Edits to an antibody against an ASCH domain-containing protein

The target is an ASCH domain-containing protein from Lactobacillaceae: MDVDTFWQDFKSRHPEIKTNHHDTYAMGSTDENATILAHLIAAGTKTATTSALDLYTADEPLPFVGEYNVILDGHDQPICVTQTKVVETIPFNQVSAEHAYHEGEDDRTLASWRREHRAFFQAAYRQEGRIFTEDIPCYCEVFVRVD

The starting antibody Fv, numbered sequentially along each chain, is: VH: EVQLQQSGPELVQPGASVKISCKTSGYNSPFPAIHWVKQSHGKSLEWIGGIYHGLDTTSYKQSFKDKATLTVDKSSSTAYMELNSLTSEDSAVYYCATNGLAYWGQGTLVTVSA VL: DILLTQSPAILSVSPGERVSFSCRASQSIDDYLHWFQQRINGSPRLLIEYADELASGIPSRFSGSGSGTDFTLTINSVESEDIADYYCQQLYSYPLTFGSGTKLEIK

Predicted structure:
Amino acid sequence: MDVDTFWQDFKSRHPEIKTNHHDTYAMGSTDENATILAHLIAAGTKTATTSALDLYTADEPLPFVGEYNVILDGHDQPICVTQTKVVETIPFNQVSAEHAYHEGEDDRTLASWRREHRAFFQAAYRQEGRIFTEDIPCYCEVFVRVD
Amino acid sequence: EVQLQQSGPELVQPGASVKISCKTSGYNSPFPAIHWVKQSHGKSLEWIGGIYHGLDTTSYKQSFKDKATLTVDKSSSTAYMELNSLTSEDSAVYYCATNGLAYWGQGTLVTVSA
Amino acid sequence: DILLTQSPAILSVSPGERVSFSCRASQSIDDYLHWFQQRINGSPRLLIEYADELASGIPSRFSGSGSGTDFTLTINSVESEDIADYYCQQLYSYPLTFGSGTKLEIK
């Protein structure tokens, strides 16, 4: 099912939703990861995500509260619809254990979350010629599945 | 191979401004992030700030916010640092660096003398 | 700002000797410490990343150790080409800061 058909079908079951706006994306760095993360979101295990503010480009949309999101798997198939409930800018070293738990990954601990995200952000920053530090600003987003 | 080529030495008078260039080549990104570092003669290195491709942002050490202005010309892959209101305290070698601080330019000597 | 204190200011050793450089941070910076070499009239050269990871193209006689606040750079057998100033630099938080340096001299 294409994204537009999936979105219109969702809206047909939710007539209270008047906006036609939604974001559409797959999470993760690989097709396999994107599929795993999409299913974690659909199952309600993953209700949060973290991105680095510095890595957004000028033409990338920023997240906002109330935004609807069509979540794709690794084959660009729509899996579910979420709605963003919280967007906060938090330094990496101040991300809470509660946020790490709601990211739903691995053993859901802060220690595991920090290890994996340090590795990920260090590589991403280096690729851009930037320097990752423990106080880089992160967008910490909380969302709920609504479909 | 990543290379950073800086403009040549500058001899300037107090109160003047100077603009130093840093041209990058051999980097996979068309404009990588560029950091600037000051080294006064016989002294340690001091990070001035960085200019970053995403969101066209800059970051400065507080002590340099009113001294240095970082800009970039993406079409020529050249970063610039302008130092204003020069005093003898600004006499130093200035470096640009990229890929974190793994690749450095050759340095630009700025001498401020009456 | 995170202060990095390097000691001693000057190390004077004979060729082939083992030498160690000390860097102490004013707060814990985990392993977020790099080491640089700067030869006379040269640009800084990255030696060690994240306390103990040898940078690309750096000879294996260089090594780093430590975490938290106390860090050590070691050259296990000094060569004449190692005559230089050595700086530590933290990347735990902005602003990035450098130590005052240690000068290595060969007797």
């Amino acid at each position: 099912m294409d994204v537009d058909t999936f979105w219109q079908d969702f809206k047909s079951r939710h007539p209270e939703i008047k906006t036609n706006h939604h974001d559409t994306y797959a999470m993760g760095s690989t097709d396999e990861n994107a599929t795993i993360l999409a299913h974690l979101i659909a199952a309600g295990t993953k209700t949060a995500t973290t991105s680095a503010l510095d890595l957004y480009t000028a033409d990338e949309p920023l997240p906002f509260v109330g935004e609807y999101n069509v979540i794709l798997d690794g084959h660009d198939q729509p899996i579910c619809v979420t709605q963003t409930k919280v967007v906060e800018t938090i330094p990496f070293n101040q991300v809470s254990a509660e946020h790490a738990y709601h990211e739903g990954e691995d053993d859901r601990t802060l220690a595991s979350w920090r290890r994996e995200h340090r590795a990920f952000f260090q590589a991403a920053y280096r690729q851009e010629g930037r320097i990752f530090t423990e106080d880089i600003p992160c967008y910490c987003e909380v969302f709920v599945r609504v479909d | 191979e990543v290379q950073l080529q800086q403009s040549g030495p500058e001899l300037v008078q107090p109160g003047a401004s100077v603009k130093i260039s840093c041209k990058t080549s051999g980097y996979n990104s068309p404009f990588p992030a560029i950091h600037w570092v000051k080294q006064s003669h016989g002294k340690s290195l001091e990070w001035i700030g960085g200019i970053y491709h995403g969101l066209d942002t800059t970051s400065y050490k507080q002590s340099f916010k009113d001294k240095a202005t970082l800009t970039v010309d993406k079409s020529s892959s050249t970063a610039y640092m302008e130092l204003n209101s020069l005093t003898s305290e600004d006499s130093a070698v200035y470096y640009c660096a990229t890929n974190g601080l793994a690749y450095w330019g050759q340095g630009t000597l700025v001498t401020v003398s009456a | 700002d995170i202060l990095l204190t390097q000691s001693p200011a000057i190390l004077s050793v004979s060729p082939g000797e083992r030498v160690s450089f000390s860097c102490r941070a004013s707060q814990s910076i985990d392993d977020y410490l790099h080491w640089f070499q700067q030869r006379i009239n040269g640009s800084p050269r990255l030696l060690i990343e994240y306390a103990d990871e040898l940078a690309s193209g750096i000879p294996s006689r260089f090594s780093g150790s430590g975490s938290g606040t106390d860090f050590t750079l070691t050259i296990n057998s000094v060569e004449s080409e190692d005559i230089a100033d050595y700086y530590c630099q933290q990347l735990y938080s902005y602003p990035l800061t450098f130590g005052s340096g240690t000068k290595l001299e060969i007797k």

Every structure and every statement about binding here comes from computation, not measurement.

What happens with heavy-chain N99Y, in CDR-H3? Predicted affinity decreases sharply. Asn99 rests against the target's Arg126, and with tyrosine there the antibody cannot be placed reliably. The ring may be too bulky, and the starting design remains the baseline.

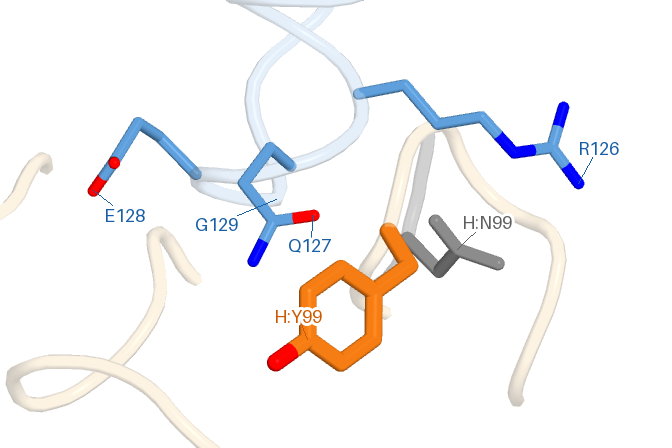
Heavy-chain N99Y near target Arg126 and Gly129, with the old side chain gray, the new one orange and target residues blue. Only one of the repeated predictions is pictured each time, with dashes for its possible hydrogen bonds; a bond that most other predictions lack is treated as absent in the text.

How about heavy-chain Y52F/G100K? The pair brings a large predicted loss and an uncertain pose. Tyr52, in CDR-H2, lies against target Arg130, while Gly100 forms a backbone hydrogen bond with target Gly129. Such a close approach may leave little room for lysine, though Tyr52's missing hydroxyl could also matter.

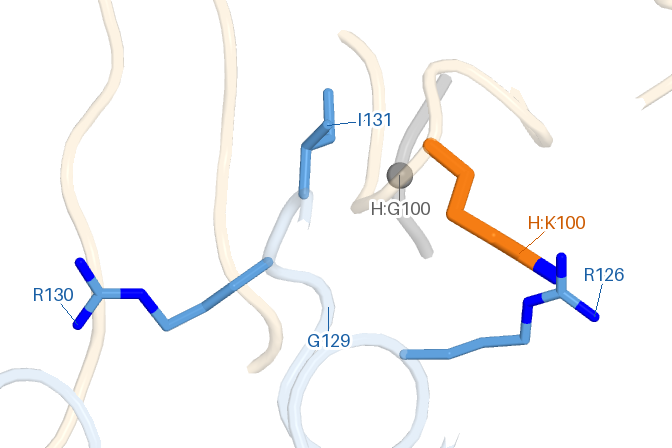
Heavy-chain G100K, overlaid on the baseline pose, near target Arg126, Gly129 and Arg130.

What does heavy-chain A33G/N99Y do? It gives a predicted loss, milder than N99Y alone. Ala33, in CDR-H1, bonds backbone to backbone with target Glu128 and touches Gly129 and Arg130. Glycine might ease crowding around the tyrosine, but the modelled complex is too doubtful to show it.

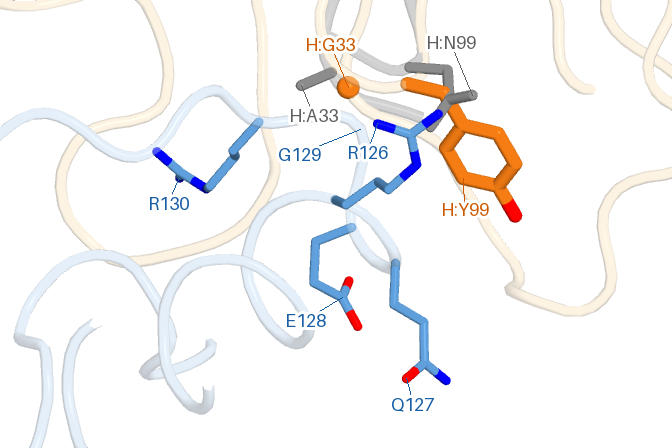
Heavy-chain A33G/N99Y beside target Arg126 through Arg130.

Where does heavy-chain H35G with light-chain Y92Q lead? To a steep decrease in predicted affinity, with no dependable pose. His35 hydrogen-bonds to the backbone of target Gly129 and touches Ile131, and glycine has no side chain for either job. Tyr92, in CDR-L3, lies against target Glu134 and pairs with its backbone. Either edit could be responsible.

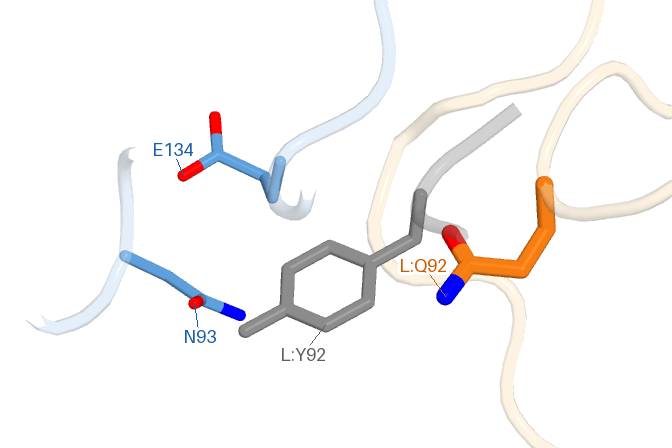
Light-chain Y92Q near target Asn93 and Glu134.

And light-chain Y32S/Y92R? The predicted loss is again large. Tyr32, in CDR-L1, covers target Phe132 and Glu134 and hydrogen-bonds to the latter. Arginine might seem a good partner for that glutamate, but both rings around it are gone, and no convincing complex emerges.

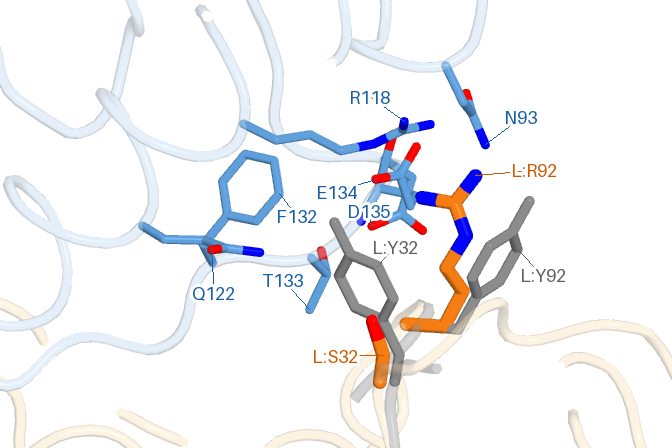
Light-chain Y32S/Y92R, overlaid on the baseline pose, near target Phe132 and Glu134.

What comes of heavy-chain Y52E with light-chain Y32N? Predicted affinity decreases. Glutamate could in principle pair with target Arg130, and asparagine can donate hydrogen bonds, but neither offers the flat surface of the tyrosine it replaces. With the pose unresolved, that explanation is tentative.

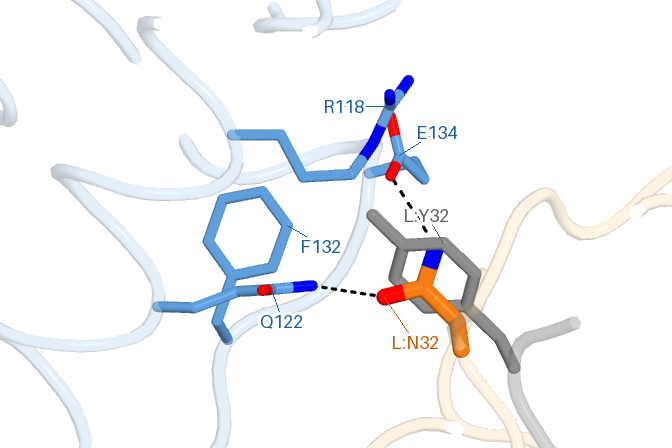
Light-chain Y32N near target Arg118, Gln122, Phe132 and Glu134.

How does heavy-chain L101R with light-chain S93D fare? It suffers a heavy predicted loss and finds no trustworthy placement. Leu101 makes hydrophobic contact with target Ile131, while Ser93 only grazes Thr133 and Asp135. Both edits look mismatched, one putting charge beside a nonpolar residue and the other an acid beside an acid.

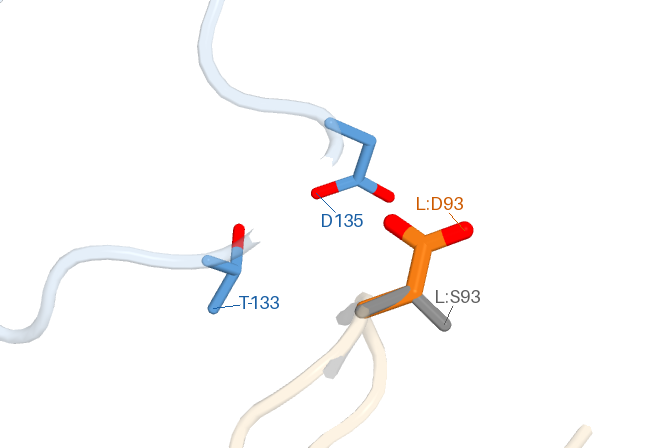
Light-chain S93D, overlaid on the baseline pose, near target Thr133 and Asp135.

What if the edits are light-chain Y50L/Y92L? Predicted affinity falls a long way, and the pose is unreliable. Tyr50, in CDR-L2, leans on Gln122 in a target helix, and Tyr92 on Glu134. Leucine may be a poor substitute for a ring against these polar partners.

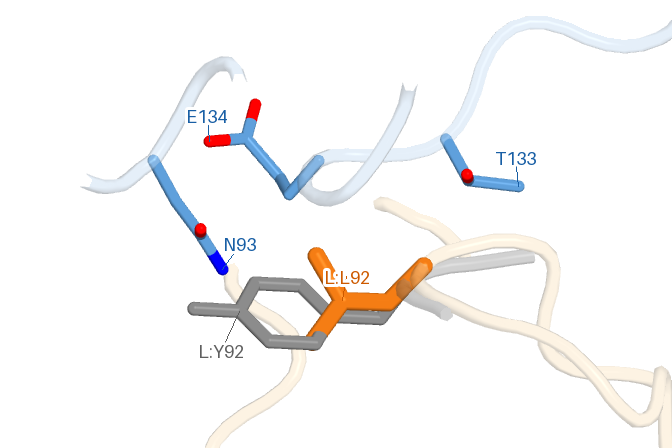
Light-chain Y92L, overlaid on the baseline pose, near target Asn93, Thr133 and Glu134.

What about light-chain D30E/L91S? This is a predicted gain, and it becomes the baseline. Asp30, in CDR-L1, sits near the like charge of target Glu134. The longer Glu30 still does, but also reaches a salt bridge with target Arg118. In CDR-L3, Leu91 presses on target Ile131, whereas Ser91 just brushes Ile131 through Glu134. The salt bridge, the extra room for this target loop, or both may help.

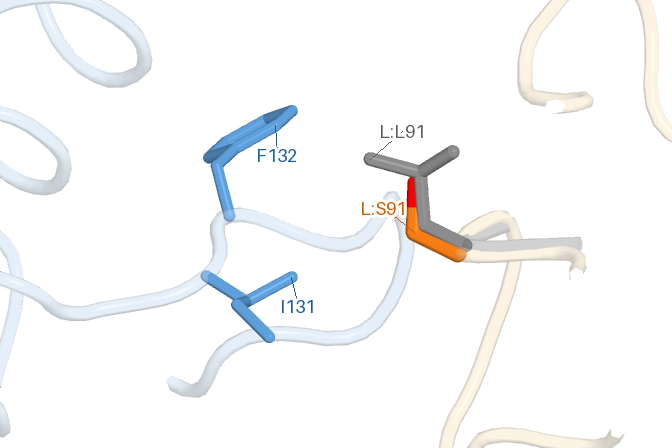
Light-chain L91S beside target Ile131 and Phe132.

What does heavy-chain N99S do to this baseline? Predicted affinity decreases. Serine gives up asparagine's contact with target Arg126 and only skims Gly129. Heavy-chain Tyr27 also loses its hydrogen bond to the Arg126 backbone, and light-chain Tyr50 leaves Gln122. Since both a larger and a smaller residue do worse, asparagine's size and shape seem to suit this spot.

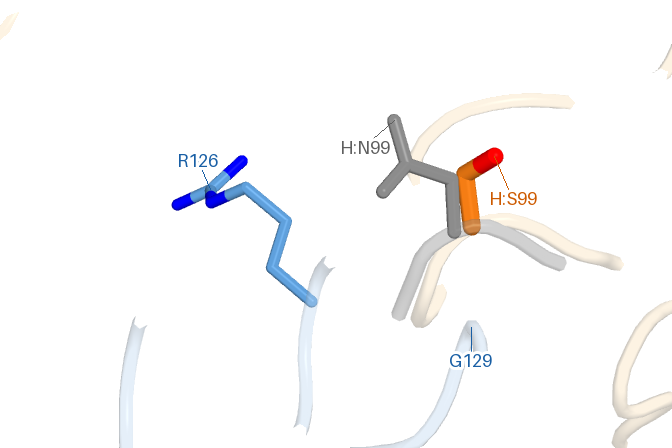
Heavy-chain N99S near target Arg126 and Gly129.

What follows from heavy-chain Y52R with light-chain S91E? A large predicted loss, with the complex poorly defined. Arginine replaces the ring against target Arg130 with a like charge, and glutamate introduces an acid near Ile131 and Glu134. Repulsion at either site is plausible.

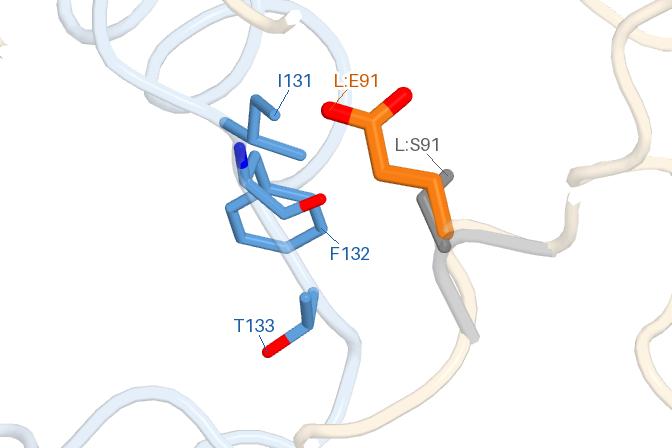
Light-chain S91E, overlaid on the baseline pose, near target Ile131, Phe132 and Thr133.

What of heavy-chain G54R, in CDR-H2? Predicted affinity increases, and this design becomes the baseline. Gly54 has only fleeting contact with target Tyr56 and Thr57, whereas Arg54 forms a salt bridge with Glu128. Its neighbors adjust too: heavy-chain Leu55 meets Glu128 and bonds to the backbone of target Ala58, and Tyr52 reaches Gly129. Heavy-chain Tyr27 and Ala33 lose their hydrogen bonds to the target backbone. This edit stands alone, so it earns the credit, probably through the charge pair and the reseated loop.

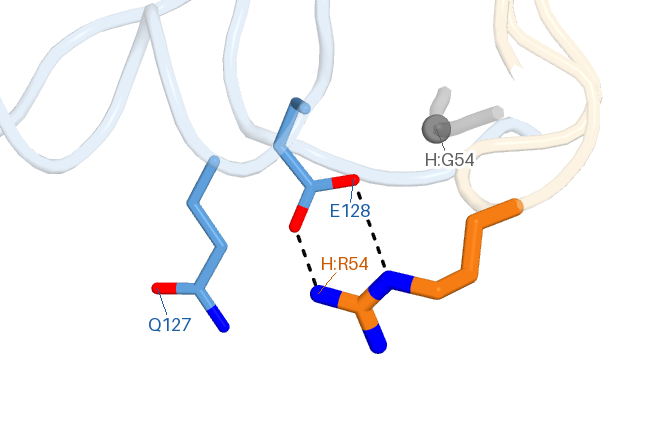
Heavy-chain G54R near target Gln127 and Glu128, with the previous binder overlaid on the new pose.

How does heavy-chain Y52D with light-chain S91W turn out? Predicted affinity drops steeply, and the antibody has no settled position. Aspartate cannot cover target Gly129 and Arg130 as Tyr52 does, and tryptophan may overfill the space beside Ile131 and Phe132. The two effects cannot be separated.

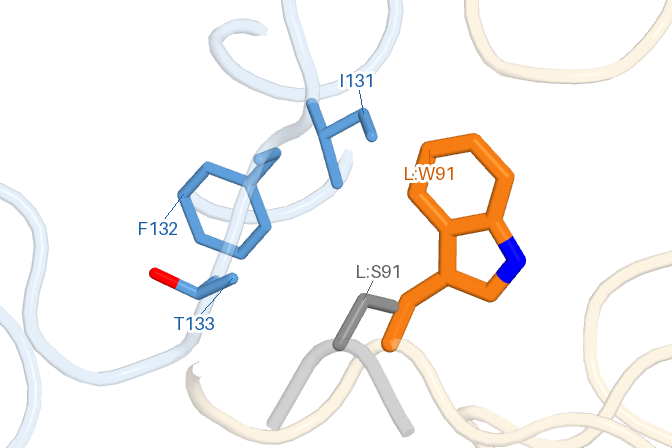
Light-chain S91W beside target Ile131, Phe132 and Thr133.

And heavy-chain A33L/L101V? The result is a large predicted loss. Ala33 sits against target Gly129, where leucine could crowd the backbone. Leu101 now makes only light contact with Ile131, and the shorter valine might lose even that. There is no credible pose to confirm either idea.

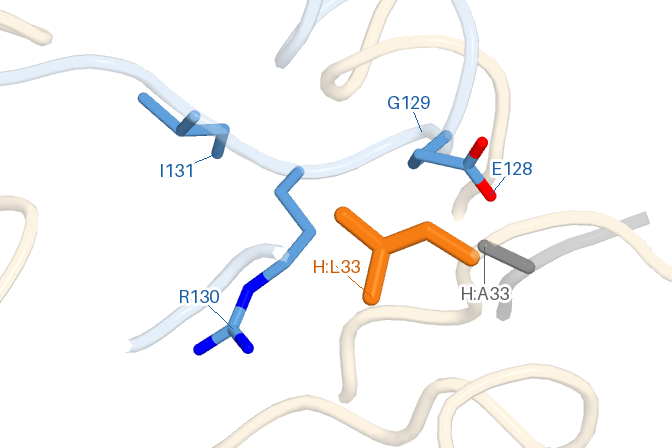
Heavy-chain A33L, overlaid on the baseline pose, near target Glu128 through Ile131.

What happens with light-chain Y94T, in CDR-L3? It brings a predicted loss. Thr94 keeps Tyr94's backbone hydrogen bond to target Asp135 and adds a side-chain bond to it, while heavy-chain Gly100 regains its bond with Gly129. But CDR-H2 loosens, with Tyr52 leaving target Gly129, and Leu55 and Thr57 losing their contacts with Ala58. A local hydrogen bond apparently does not repay a shift across the interface.

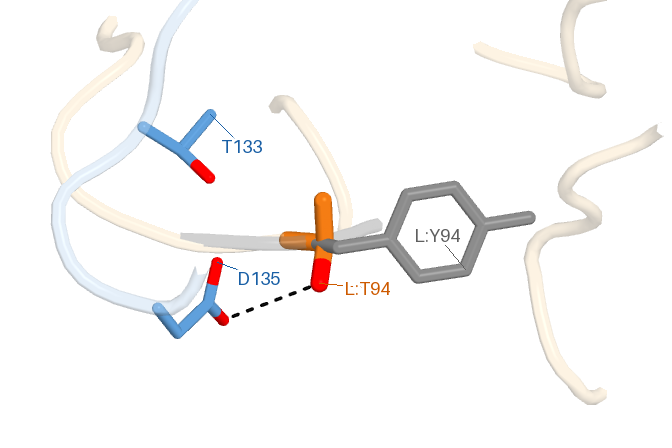
Light-chain Y94T near target Thr133 and Asp135.

What is the effect of light-chain Y32W/Y92K? Predicted affinity decreases greatly, leaving the pose in doubt. In this baseline Tyr32 hydrogen-bonds to target Gln122 as well as Glu134, and still covers Phe132. Tryptophan is aromatic but larger and lacks the hydroxyl, while lysine removes the Tyr92 ring from Glu134. Either may disturb a close fit.

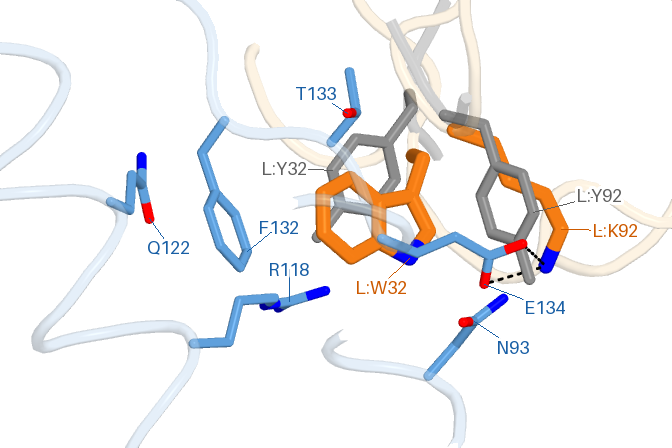
Light-chain Y32W/Y92K near target Gln122, Phe132 and Glu134.

What do we get from heavy-chain F31E with light-chain L96V? A predicted gain, and both edits are carried forward. Position 31, in CDR-H1, has no lasting target contact as either phenylalanine or glutamate. In CDR-L3, Leu96 rests on target Ile131, whereas Val96 only grazes Ile131 and Thr133. Heavy-chain Tyr52 also slips off Gly129. These contacts do not explain the gain.

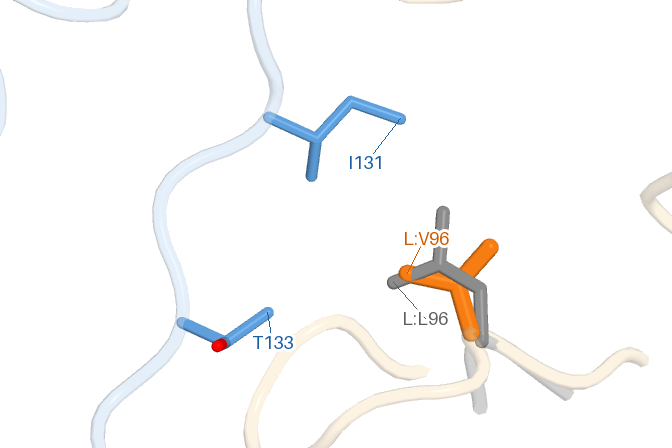
Light-chain L96V beside target Ile131 and Thr133.

That design is the best overall. It combines heavy-chain F31E/G54R with light-chain D30E/L91S/L96V, for a large predicted gain over the start and a confidently modelled interface.

Its sequence is: VH: EVQLQQSGPELVQPGASVKISCKTSGYNSPEPAIHWVKQSHGKSLEWIGGIYHRLDTTSYKQSFKDKATLTVDKSSSTAYMELNSLTSEDSAVYYCATNGLAYWGQGTLVTVSA VL: DILLTQSPAILSVSPGERVSFSCRASQSIEDYLHWFQQRINGSPRLLIEYADELASGIPSRFSGSGSGTDFTLTINSVESEDIADYYCQQSYSYPVTFGSGTKLEIK

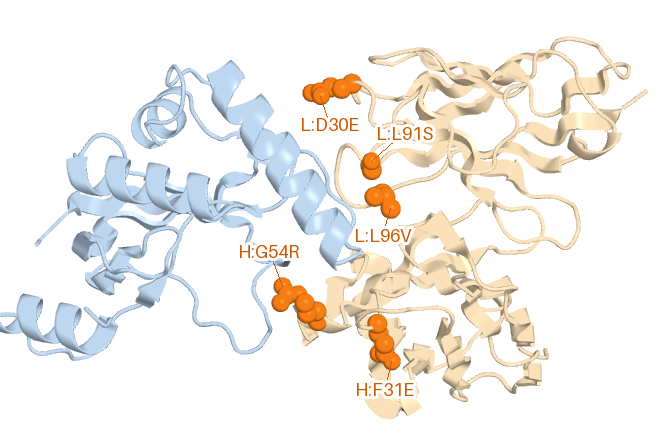
The whole final complex, with the target pale blue, the binder pale orange and side chains that differ from the start as orange spheres.

So what does this target want from a binder? The predictions favor a close fit along its stretch from Glu128 to Asp135. On the heavy chain, that means arginine at 54 to pair with Glu128, which has the most direct support of any edit. They also favor keeping a small Ala33 against Gly129, His35 bonded to that residue's backbone, Tyr52 on Arg130 and Leu101 on Ile131. Heavy-chain residues 55 to 57 hold the target loop around Ala58, and asparagine is preferred at 99.

On the light chain, the predictions favor tyrosines at 32 and 92 around Glu134, with Tyr32 also hydrogen-bonding to Arg118 and Gln122. Ser93 bonds to Asp135, and Tyr94 spans Ile131, Thr133 and Asp135. Smaller residues at 91 and 96 and glutamate at 30 accompany predicted gains, although Glu30's salt bridge is absent from the final model.

The predictions disfavor replacing the interface tyrosines, adding bulk near target Gly129, and putting charged or very large side chains beside Ile131. Most of those lessons come from paired edits, so they are firmer as a pattern than for any single position.